The target is a glutaredoxin from Acidobacteriota.

Target sequence: MQSSSHIGDNTPMELLVYSADWCRDCREAKRFLATHSIPYTEINIETTPGAADKVIAQTGKRGIPQFVLDGKWIQPYKPGQGFLHDEMSALFGVNANK

Starting nanobody, numbered sequentially along the chain: QVQLVESGGGLVQAGGSLRLSCAASGSTSSIDLMGWYRQAPGKQRDFLAVIDSDGSTYYADSVKGRFTISRDNAKNTAYLQMNSLKVEDTAVYYCAANENDYDIMQYWGQGTQVTVSS

Structure prediction before any mutation:
Amino acid sequence: MQSSSHIGDNTPMELLVYSADWCRDCREAKRFLATHSIPYTEINIETTPGAADKVIAQTGKRGIPQFVLDGKWIQPYKPGQGFLHDEMSALFGVNANK
Amino acid sequence: QVQLVESGGGLVQAGGSLRLSCAASGSTSSIDLMGWYRQAPGKQRDFLAVIDSDGSTYYADSVKGRFTISRDNAKNTAYLQMNSLKVEDTAVYYCAANENDYDIMQYWGQGTQVTVSS
Repeated sequence: MQSSSHIGDNTPMELLVYSADWCRDCREAKRFLATHSIPYTEINIETTPGAADKVIAQTGKRGIPQFVLDGKWIQPYKPGQGFLHDEMSALFGVNANK
Repeated sequence: QVQLVESGGGLVQAGGSLRLSCAASGSTSSIDLMGWYRQAPGKQRDFLAVIDSDGSTYYADSVKGRFTISRDNAKNTAYLQMNSLKVEDTAVYYCAANENDYDIMQYWGQGTQVTVSS
């Protein structure tokens, strides 16, 4: 009998970050991830074909950065507020006071 | 609505220089980024440079040191100074812009042809 208990709890999370170098919120997002040692793959919308179109198709908006965490699209910023430090700290289980 | 019109393209010898202009009209008060892209036949559109409303600039590695983006906010115009031109720079050059609440470029010009001859 193959056990239904999975090893999925040990699977590393996969984080993609859609970004551009000129994007201030993207720099803040990458700084947050670096500060907390959260690994990610950057998808630069200016150098990856179709990346900008994928953001629009998946979110219905033209906004970056976008996080794709284990396939789930998450907007880590809010227009007018910038990068959502407290919300992202809670999402990744990291200390918001840093 | 914003309309973008490029000018200044043409034929130039390799090693030469050109200055492109992009004039924005319409509802221009909300424009944040203005930028330049290019596309050669059969190739993907290449990012070249952007400039934000504060004057900060960002360049593709392929053109750093040869191209300079600048902006005159009073005229709602962006410029691309292209120096040391190579045959490989031959393309249609497009101006693009976004508004403050949007990051991905919303408005595109019709393009201007730049042809660099040996």

All structures and outcomes here are computed predictions, and none has been tested experimentally.

## Mutant 1

Tyr58→Leu in CDR2, with Ile104→Val and Gln106→Tyr in CDR3, is predicted to impair binding severely. In the parent sequence, Tyr58 lies against target Asp21 and Trp22, Ile104 nestles among target Ala52, Val55, Ile56 and Arg62, and Gln106 rests on Arg62. The mutant has no reliable placement. Losing a ring and shortening a hydrophobic anchor could both cost packing, but their effects cannot be separated.

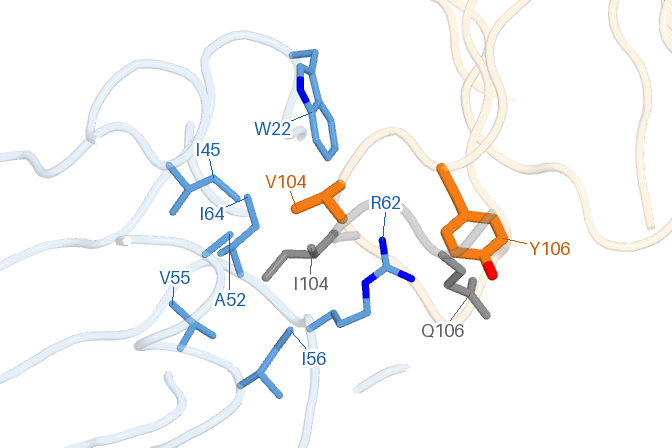
Ile104→Val and Gln106→Tyr near target Trp22, Val55, Ile56 and Arg62, with old side chains gray, new ones orange and target residues blue. These views use one predicted model apiece and draw its polar contacts as dashes; the text follows the consensus of the predictions, so the two can differ.

## Mutant 2

With Asp32→Glu in CDR1 and Asp101→Ser and Gln106→Ala in CDR3, predicted binding is reduced. Position 32 makes no stable contact in either form, Ser101 only grazes target Trp22, Cys23 and Arg24, and Ala106 still meets target Arg62. Nearby, binder Tyr102 gains a backbone hydrogen bond with target Ile64, while binder Asp103 loses its backbone bond with Arg62 and its packing on Trp22. These exchanges do not clearly explain the decline.

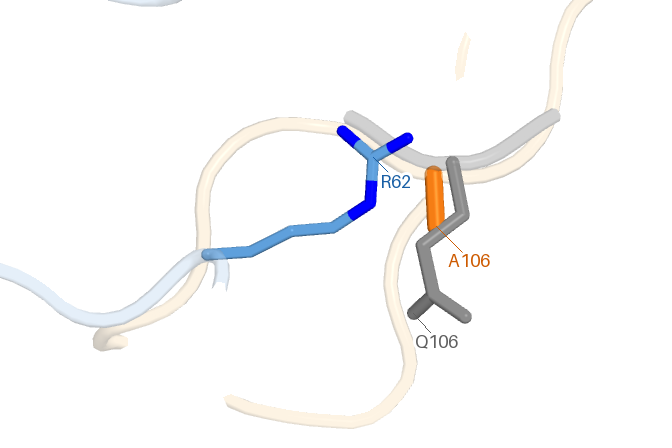
Gln106→Ala beside target Arg62.

## Mutant 3

The mutant carrying Tyr58→Ala and Gln106→Glu is predicted to bind more weakly. Alanine gives up the ring's contacts with target Asp21 and Trp22, a plausible cost, while Glu106 stays on target Arg62. The nanobody shifts, and its CDR3 makes new contacts, including a salt bridge from Asp101 to target Arg24, while losing others.

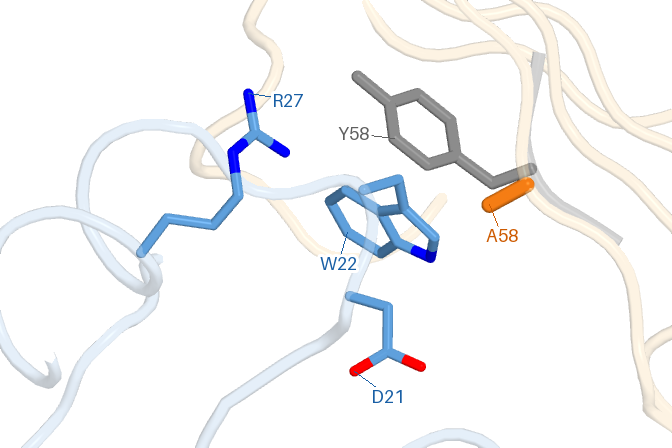
Tyr58→Ala with target Asp21, Trp22 and Arg27.

## Mutant 4

Asp54→Gln in CDR2, plus Asp103→Leu and Met105→Gln in CDR3, is predicted to be very harmful. No dependable complex emerges. In the parent, Asp54 has no lasting contact, and the backbone of Met105 bonds to target Arg62. Asp103 packs against target Trp22, Gly63 and Ile64, and its side chain hydrogen-bonds to the Ile64 backbone. Leucine cannot make that bond, which may contribute.

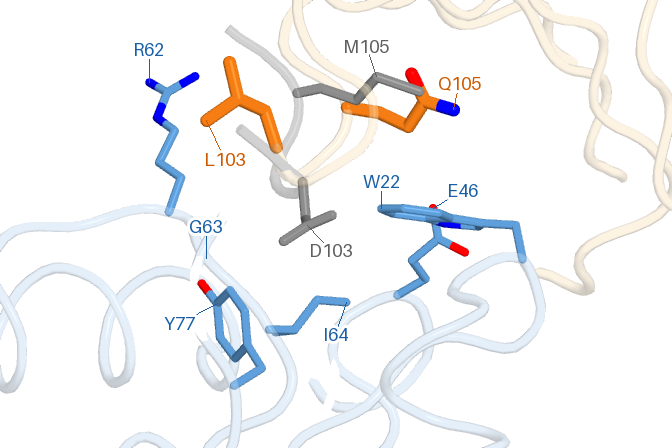
Asp103→Leu and Met105→Gln near target Trp22, Arg62, Gly63 and Ile64.

## Mutant 5

Pairing Leu33→Phe in CDR1 with Tyr58→Thr is predicted to diminish binding sharply. Both positions still touch target Trp22, but Thr58 no longer reaches target Asp21. Touching the tryptophan is apparently not enough: phenylalanine may be too bulky at 33, or threonine may offer too little surface at 58.

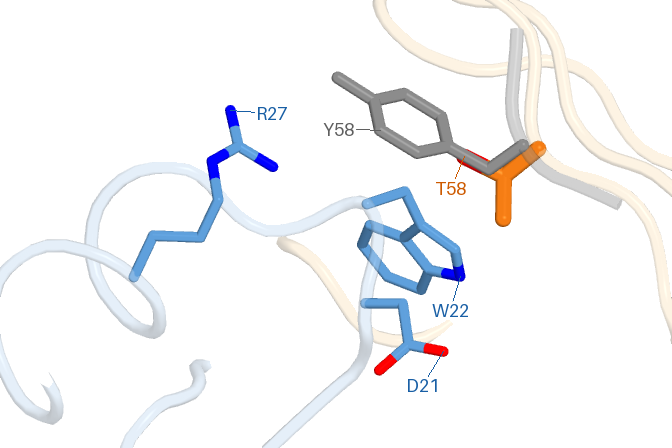
Tyr58→Thr with target Asp21, Trp22 and Arg27.

## Mutant 6

Predicted binding is greatly reduced by Leu33→Asn and Tyr58→Glu. Both original side chains pack against target Trp22, and the mutant's position on the target becomes uncertain. Polar groups probably make poor partners for the broad indole ring, and Glu58 would also bring a negative charge close to target Asp21.

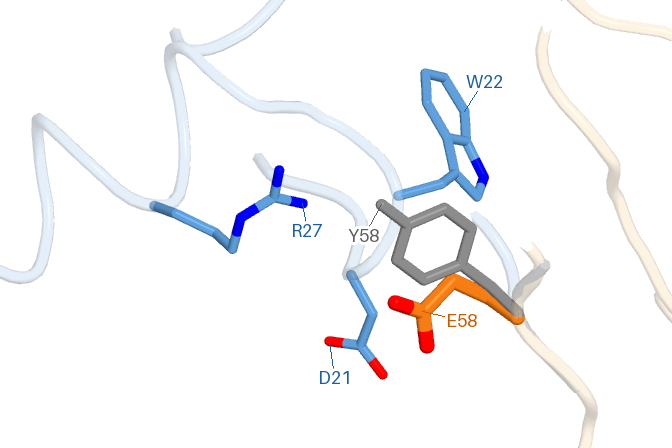
Tyr58→Glu laid onto the parent's pose, near target Asp21, Trp22 and Arg27.

## Mutant 7

Leu33→Ser with Ile104→Gln is predicted to impair binding heavily, and the mutant has no convincing pose. The mutations remove hydrophobic side chains from separate sites, Leu33 from target Trp22 and Ile104 from the patch around target Ala52, Val55 and Ile56. Burying polar groups there would likely cost hydration and return few hydrogen bonds.

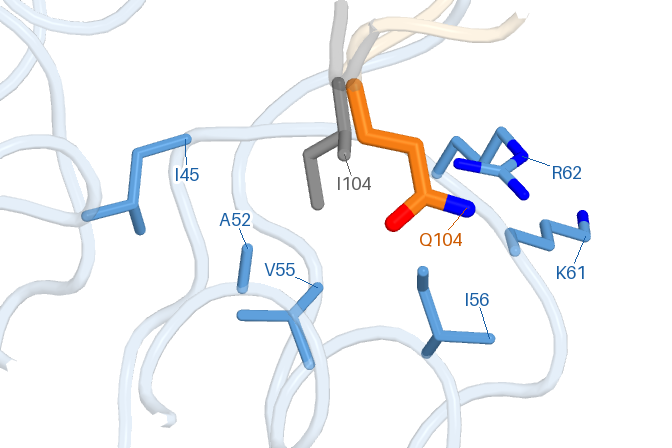
Ile104→Gln superimposed on the parent's pose, among target Ile45, Ala52, Val55, Ile56 and Arg62.

## Mutant 8

Combining Val50→Ser and Tyr58→Gly in CDR2 with Asp103→Gln is predicted to weaken binding drastically. All the replaced residues touch target Trp22 in the parent, and the mutant cannot be placed with confidence. Serine and glycine strip away nonpolar cover, while glutamine removes the charge from a group that bonds to the target Ile64 backbone. Any of these could be responsible.

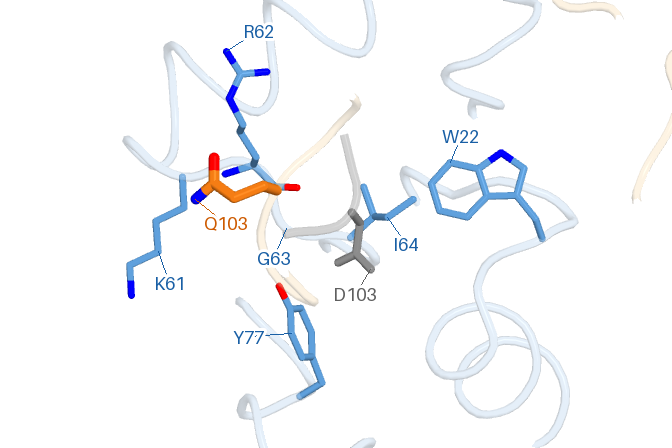
Asp103→Gln laid onto the parent's pose, near target Trp22, Arg62, Gly63 and Ile64.

## Mutant 9

Val50→Phe and Asp52→Glu, both in CDR2, are together predicted to be highly harmful. The complex is again poorly defined. Val50 packs against target Trp22 in the parent, whereas Asp52 has no consistent partner. Phenylalanine keeps position 50 hydrophobic but is much larger, so it may crowd the space the tryptophan occupies.

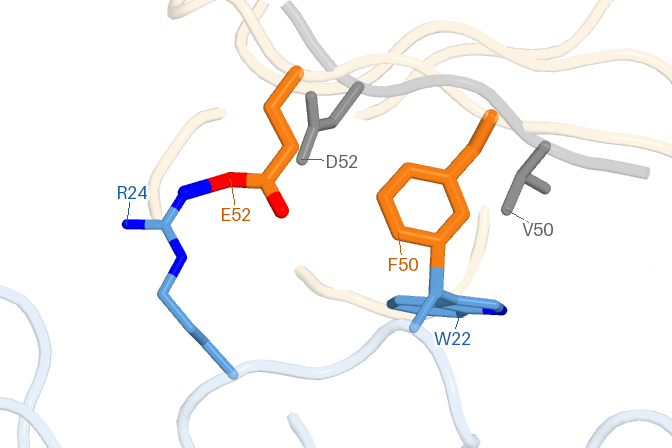
Val50→Phe and Asp52→Glu with target Trp22 and Arg24.

## Mutant 10

The combination of Tyr58→Phe, Asp101→Ser and Asp103→Glu is predicted to improve binding. Phe58 retains the contacts with target Asp21 and Trp22, so these do not need the hydroxyl. Ser101 skims Trp22. Glu103 gives up the aspartate's hydrogen bonds and packing, and instead lies against target Arg62, whose positive charge should suit it.

Binder Tyr102 leaves Arg62, packs against target Tyr77 and Pro79, and forms a backbone hydrogen bond with target Ile64. The loop may be better seated, though no single mutation can take the credit. This mutant becomes the parent sequence, with all its mutations carried forward.

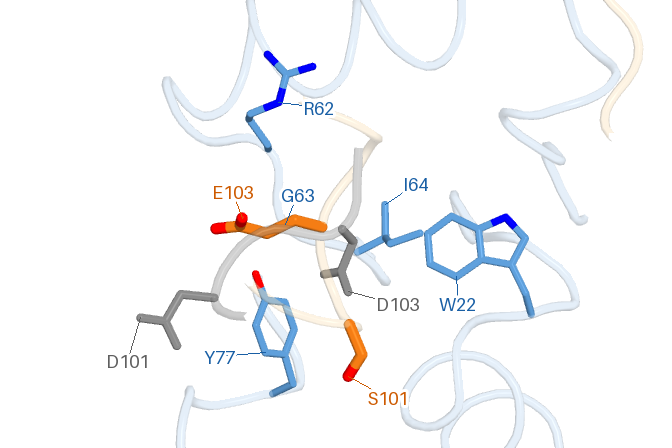
Asp103→Glu and Asp101→Ser near target Trp22, Arg62, Gly63, Ile64 and Tyr77.

## Mutant 11

With Leu33→Ile and Ser56→Thr in CDR2, the nanobody is predicted to bind far more weakly. Ile33 still packs against target Trp22, and Thr56 loses only a faint contact with target Arg24. So small a change in contacts does not account for the drop. Both new side chains branch next to the backbone, which might disturb the local fit.

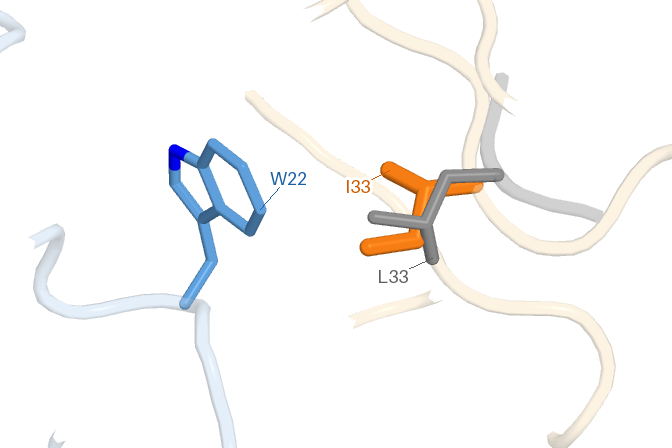
Leu33→Ile beside target Trp22.

## Mutant 12

Ile104→Leu with Gln106→Gly is predicted to diminish binding greatly. Leu104 keeps the backbone bonds to target Arg62 and much of the packing, but trades target Val55 for Ile45. Gly106 hardly reaches Arg62, and binder Phe58 picks up target Arg27. Since leucine and isoleucine are the same size, the hydrophobic patch may be sensitive to shape, although the glycine is an untested part of that explanation.

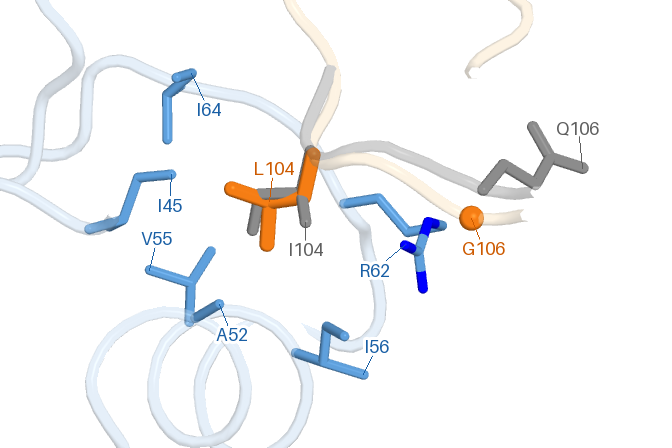
Ile104→Leu and Gln106→Gly with target Ile45, Ala52, Val55, Ile56, Arg62 and Ile64.

## Mutant 13

Predicted binding is much reduced when Phe58→Leu is joined by Asn98→Ser in CDR3. Leu58 keeps target Asp21 but loses target Trp22, and Ser98 drops the asparagine's light touch on that same tryptophan. A flat aromatic ring at 58 seems to reach Trp22 better than a branched aliphatic chain does.

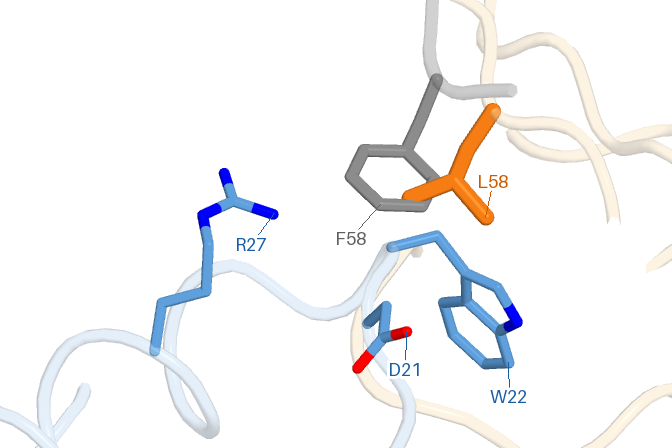
Phe58→Leu with target Asp21, Trp22 and Arg27.

## Mutant 14

Ser56→Leu, Tyr102→Phe and Gln106→Glu are jointly predicted to impair binding severely. Phe102 preserves the backbone bond with target Ile64 and the packing against target Tyr77 and Pro79, and Glu106 remains on target Arg62. Only the marginal contact between binder position 56 and target Arg24 disappears. The contacts leave this large loss unexplained.

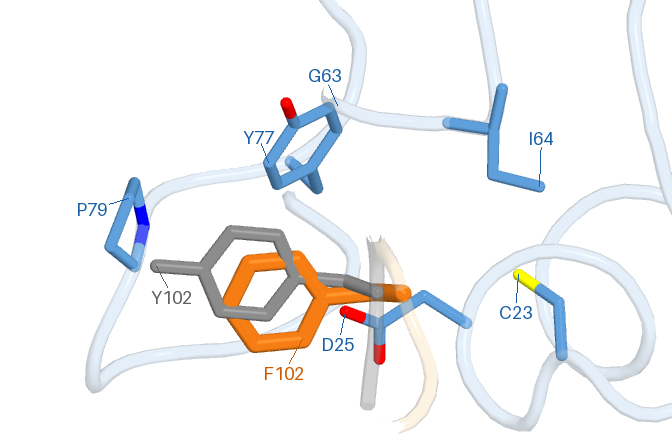
Tyr102→Phe near target Asp25, Ile64, Tyr77 and Pro79.

## Mutant 15

Asp52→Asn with Ser56→Asp is predicted to be harmful. In the current parent, Asp52 forms a salt bridge with target Arg24, which Ser56 also brushes. Neutral Asn52 loses that pairing, and Asp56 does not take it over, suggesting that the acid must be in the right place to help. Binder Tyr102 also slips off target Pro79.

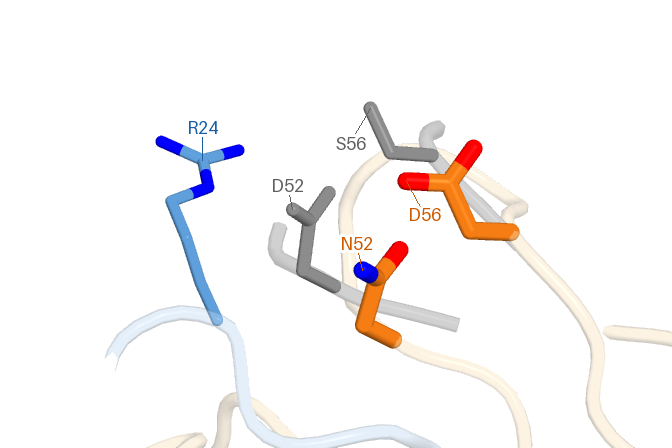
Ser56→Asp and Asp52→Asn with target Arg24.

## Mutant 16

A mutant bearing Phe58→Tyr, Ser101→Thr and Ile104→Met is predicted to bind more weakly. Tyr58 contacts target Asp21 and Arg27 but misses Trp22, which Thr101 only grazes, as serine did. Met104 stays in the hydrophobic patch, gaining target Ile45 but losing Ile64 and a hydrogen bond to Arg62.

Binder Gln106 also loses Arg62, and framework residues Gln44 and Phe47 lose target Pro49 and Glu46, respectively. Such scattered losses suggest a looser fit overall.

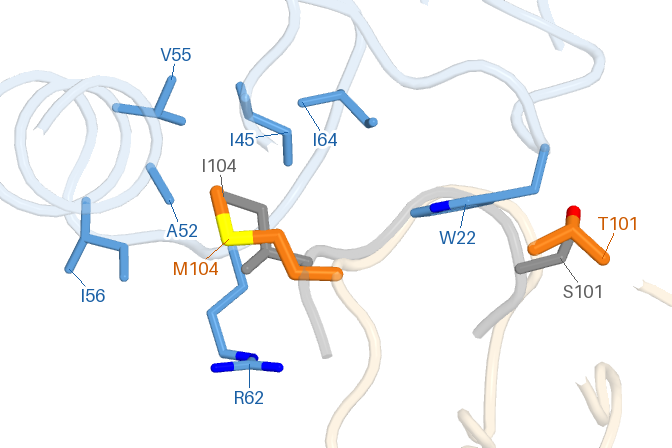
Ile104→Met and Ser101→Thr with target Trp22, Ile45, Val55, Ile56, Arg62 and Ile64.

## Mutant 17

Leu33→Asp with Phe58→Gly is predicted to reduce binding drastically, leaving no trustworthy pose. Both parent residues lie against target Trp22. Aspartate would put a charge beside its nonpolar ring, and glycine leaves no side chain to cover it or target Asp21. The result fits the other mutants that change these positions together.

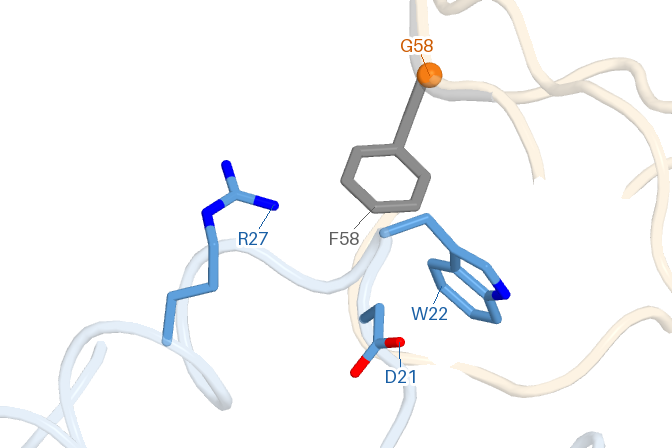
Phe58→Gly superimposed on the parent's pose, near target Asp21, Trp22 and Arg27.

## Mutant 18

Tyr102→Ser with Gln106→Gly is predicted to boost binding. Ser102 gives up the ring's packing against target Tyr77 and Pro79 but keeps the backbone bond with target Ile64. It now sits against target Asp25 and hydrogen-bonds to both its side chain and its backbone. A small hydroxyl group appears well suited to this polar spot.

Gly106 has only a slight contact with target Arg62. Its presence here suggests that leucine was the likelier liability in mutant 12, though neither mutation is isolated. Ser102 and Gly106 are carried forward in the new parent sequence.

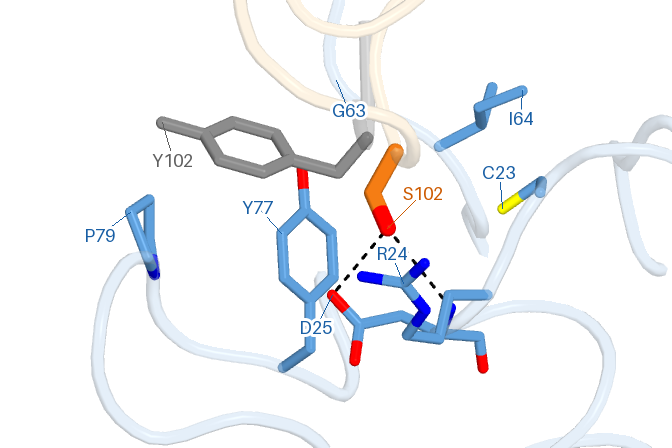
Tyr102→Ser near target Arg24, Asp25, Ile64, Tyr77 and Pro79.

## Mutant 19

With Glu99→Leu, Ser102→Asn and Met105→Leu, all in CDR3, predicted binding is reduced. Position 99 has no steady partner either way, and Leu105 packs against target Trp22 where methionine only brushed target Arg62. Asn102 still bonds to the side chain of target Asp25 and adds contacts with target Ile64 and Tyr77, but loses the packing and backbone bond at Asp25. Serine's closer fit there may matter, although the other mutations could contribute.

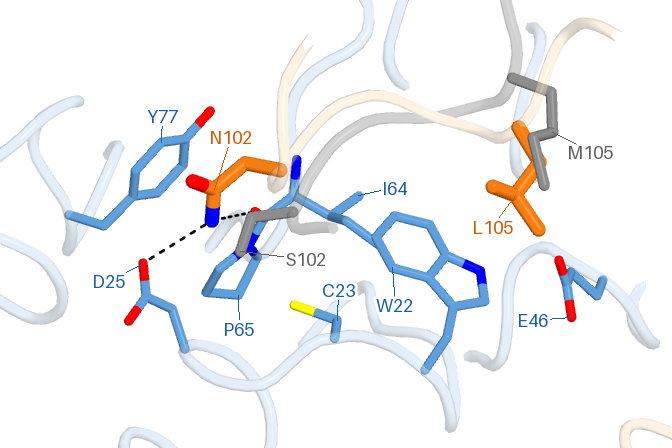
Ser102→Asn and Met105→Leu near target Trp22, Asp25, Ile64 and Tyr77.

## The resulting design

Mutant 18 is the best design overall. It differs from the start by Tyr58→Phe, Asp101→Ser, Tyr102→Ser, Asp103→Glu and Gln106→Gly, and is predicted to bind far more tightly, with a confidently modelled interface.

Final sequence: QVQLVESGGGLVQAGGSLRLSCAASGSTSSIDLMGWYRQAPGKQRDFLAVIDSDGSTFYADSVKGRFTISRDNAKNTAYLQMNSLKVEDTAVYYCAANENSSEIMGYWGQGTQVTVSS

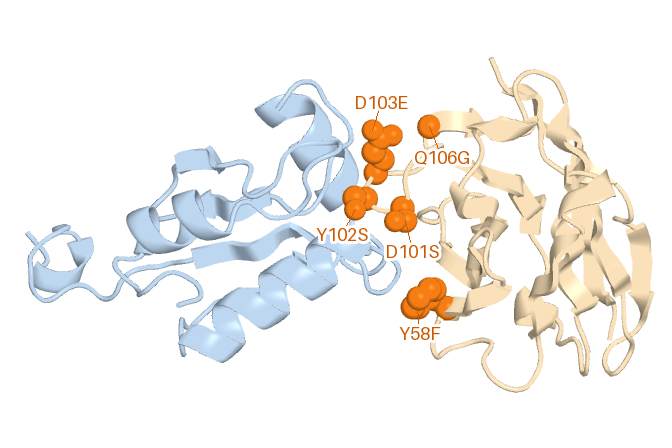
The whole final complex, with the target pale blue, the binder pale orange and the side chains that differ from the start as orange spheres.

## What the predictions favor

Every mutant combines mutations, so these preferences are inferences. The predictions favor surrounding target Trp22 with well-fitted nonpolar side chains: binder Leu33, Phe47, Val50 and an aromatic ring at 58, phenylalanine in the best design. They also favor isoleucine at binder position 104, against target Ile45, Ala52, Val55, Ile56 and Ile64, with its backbone bonded to target Arg62.

At the polar sites, the favored binder residues are Asp52 for a salt bridge with target Arg24, a small Ser101 against that arginine, and Ser102 bonding to target Asp25 and, through its backbone, to Ile64. Both improved designs keep an acid at binder position 103, while 106 can do without a side chain. In the framework, which is never mutated here, Tyr37 hydrogen-bonds to target Glu46, Phe47 packs against it, and Gln44 meets target Pro49.

The predictions argue against making binder positions 33 and 50 polar or bulkier, removing the ring at 58, or neutralizing the acids at 52 and 103. Even conservative swaps at 33 and 104 appear only in mutants predicted to bind more weakly, so shape seems to matter there as well as hydrophobicity.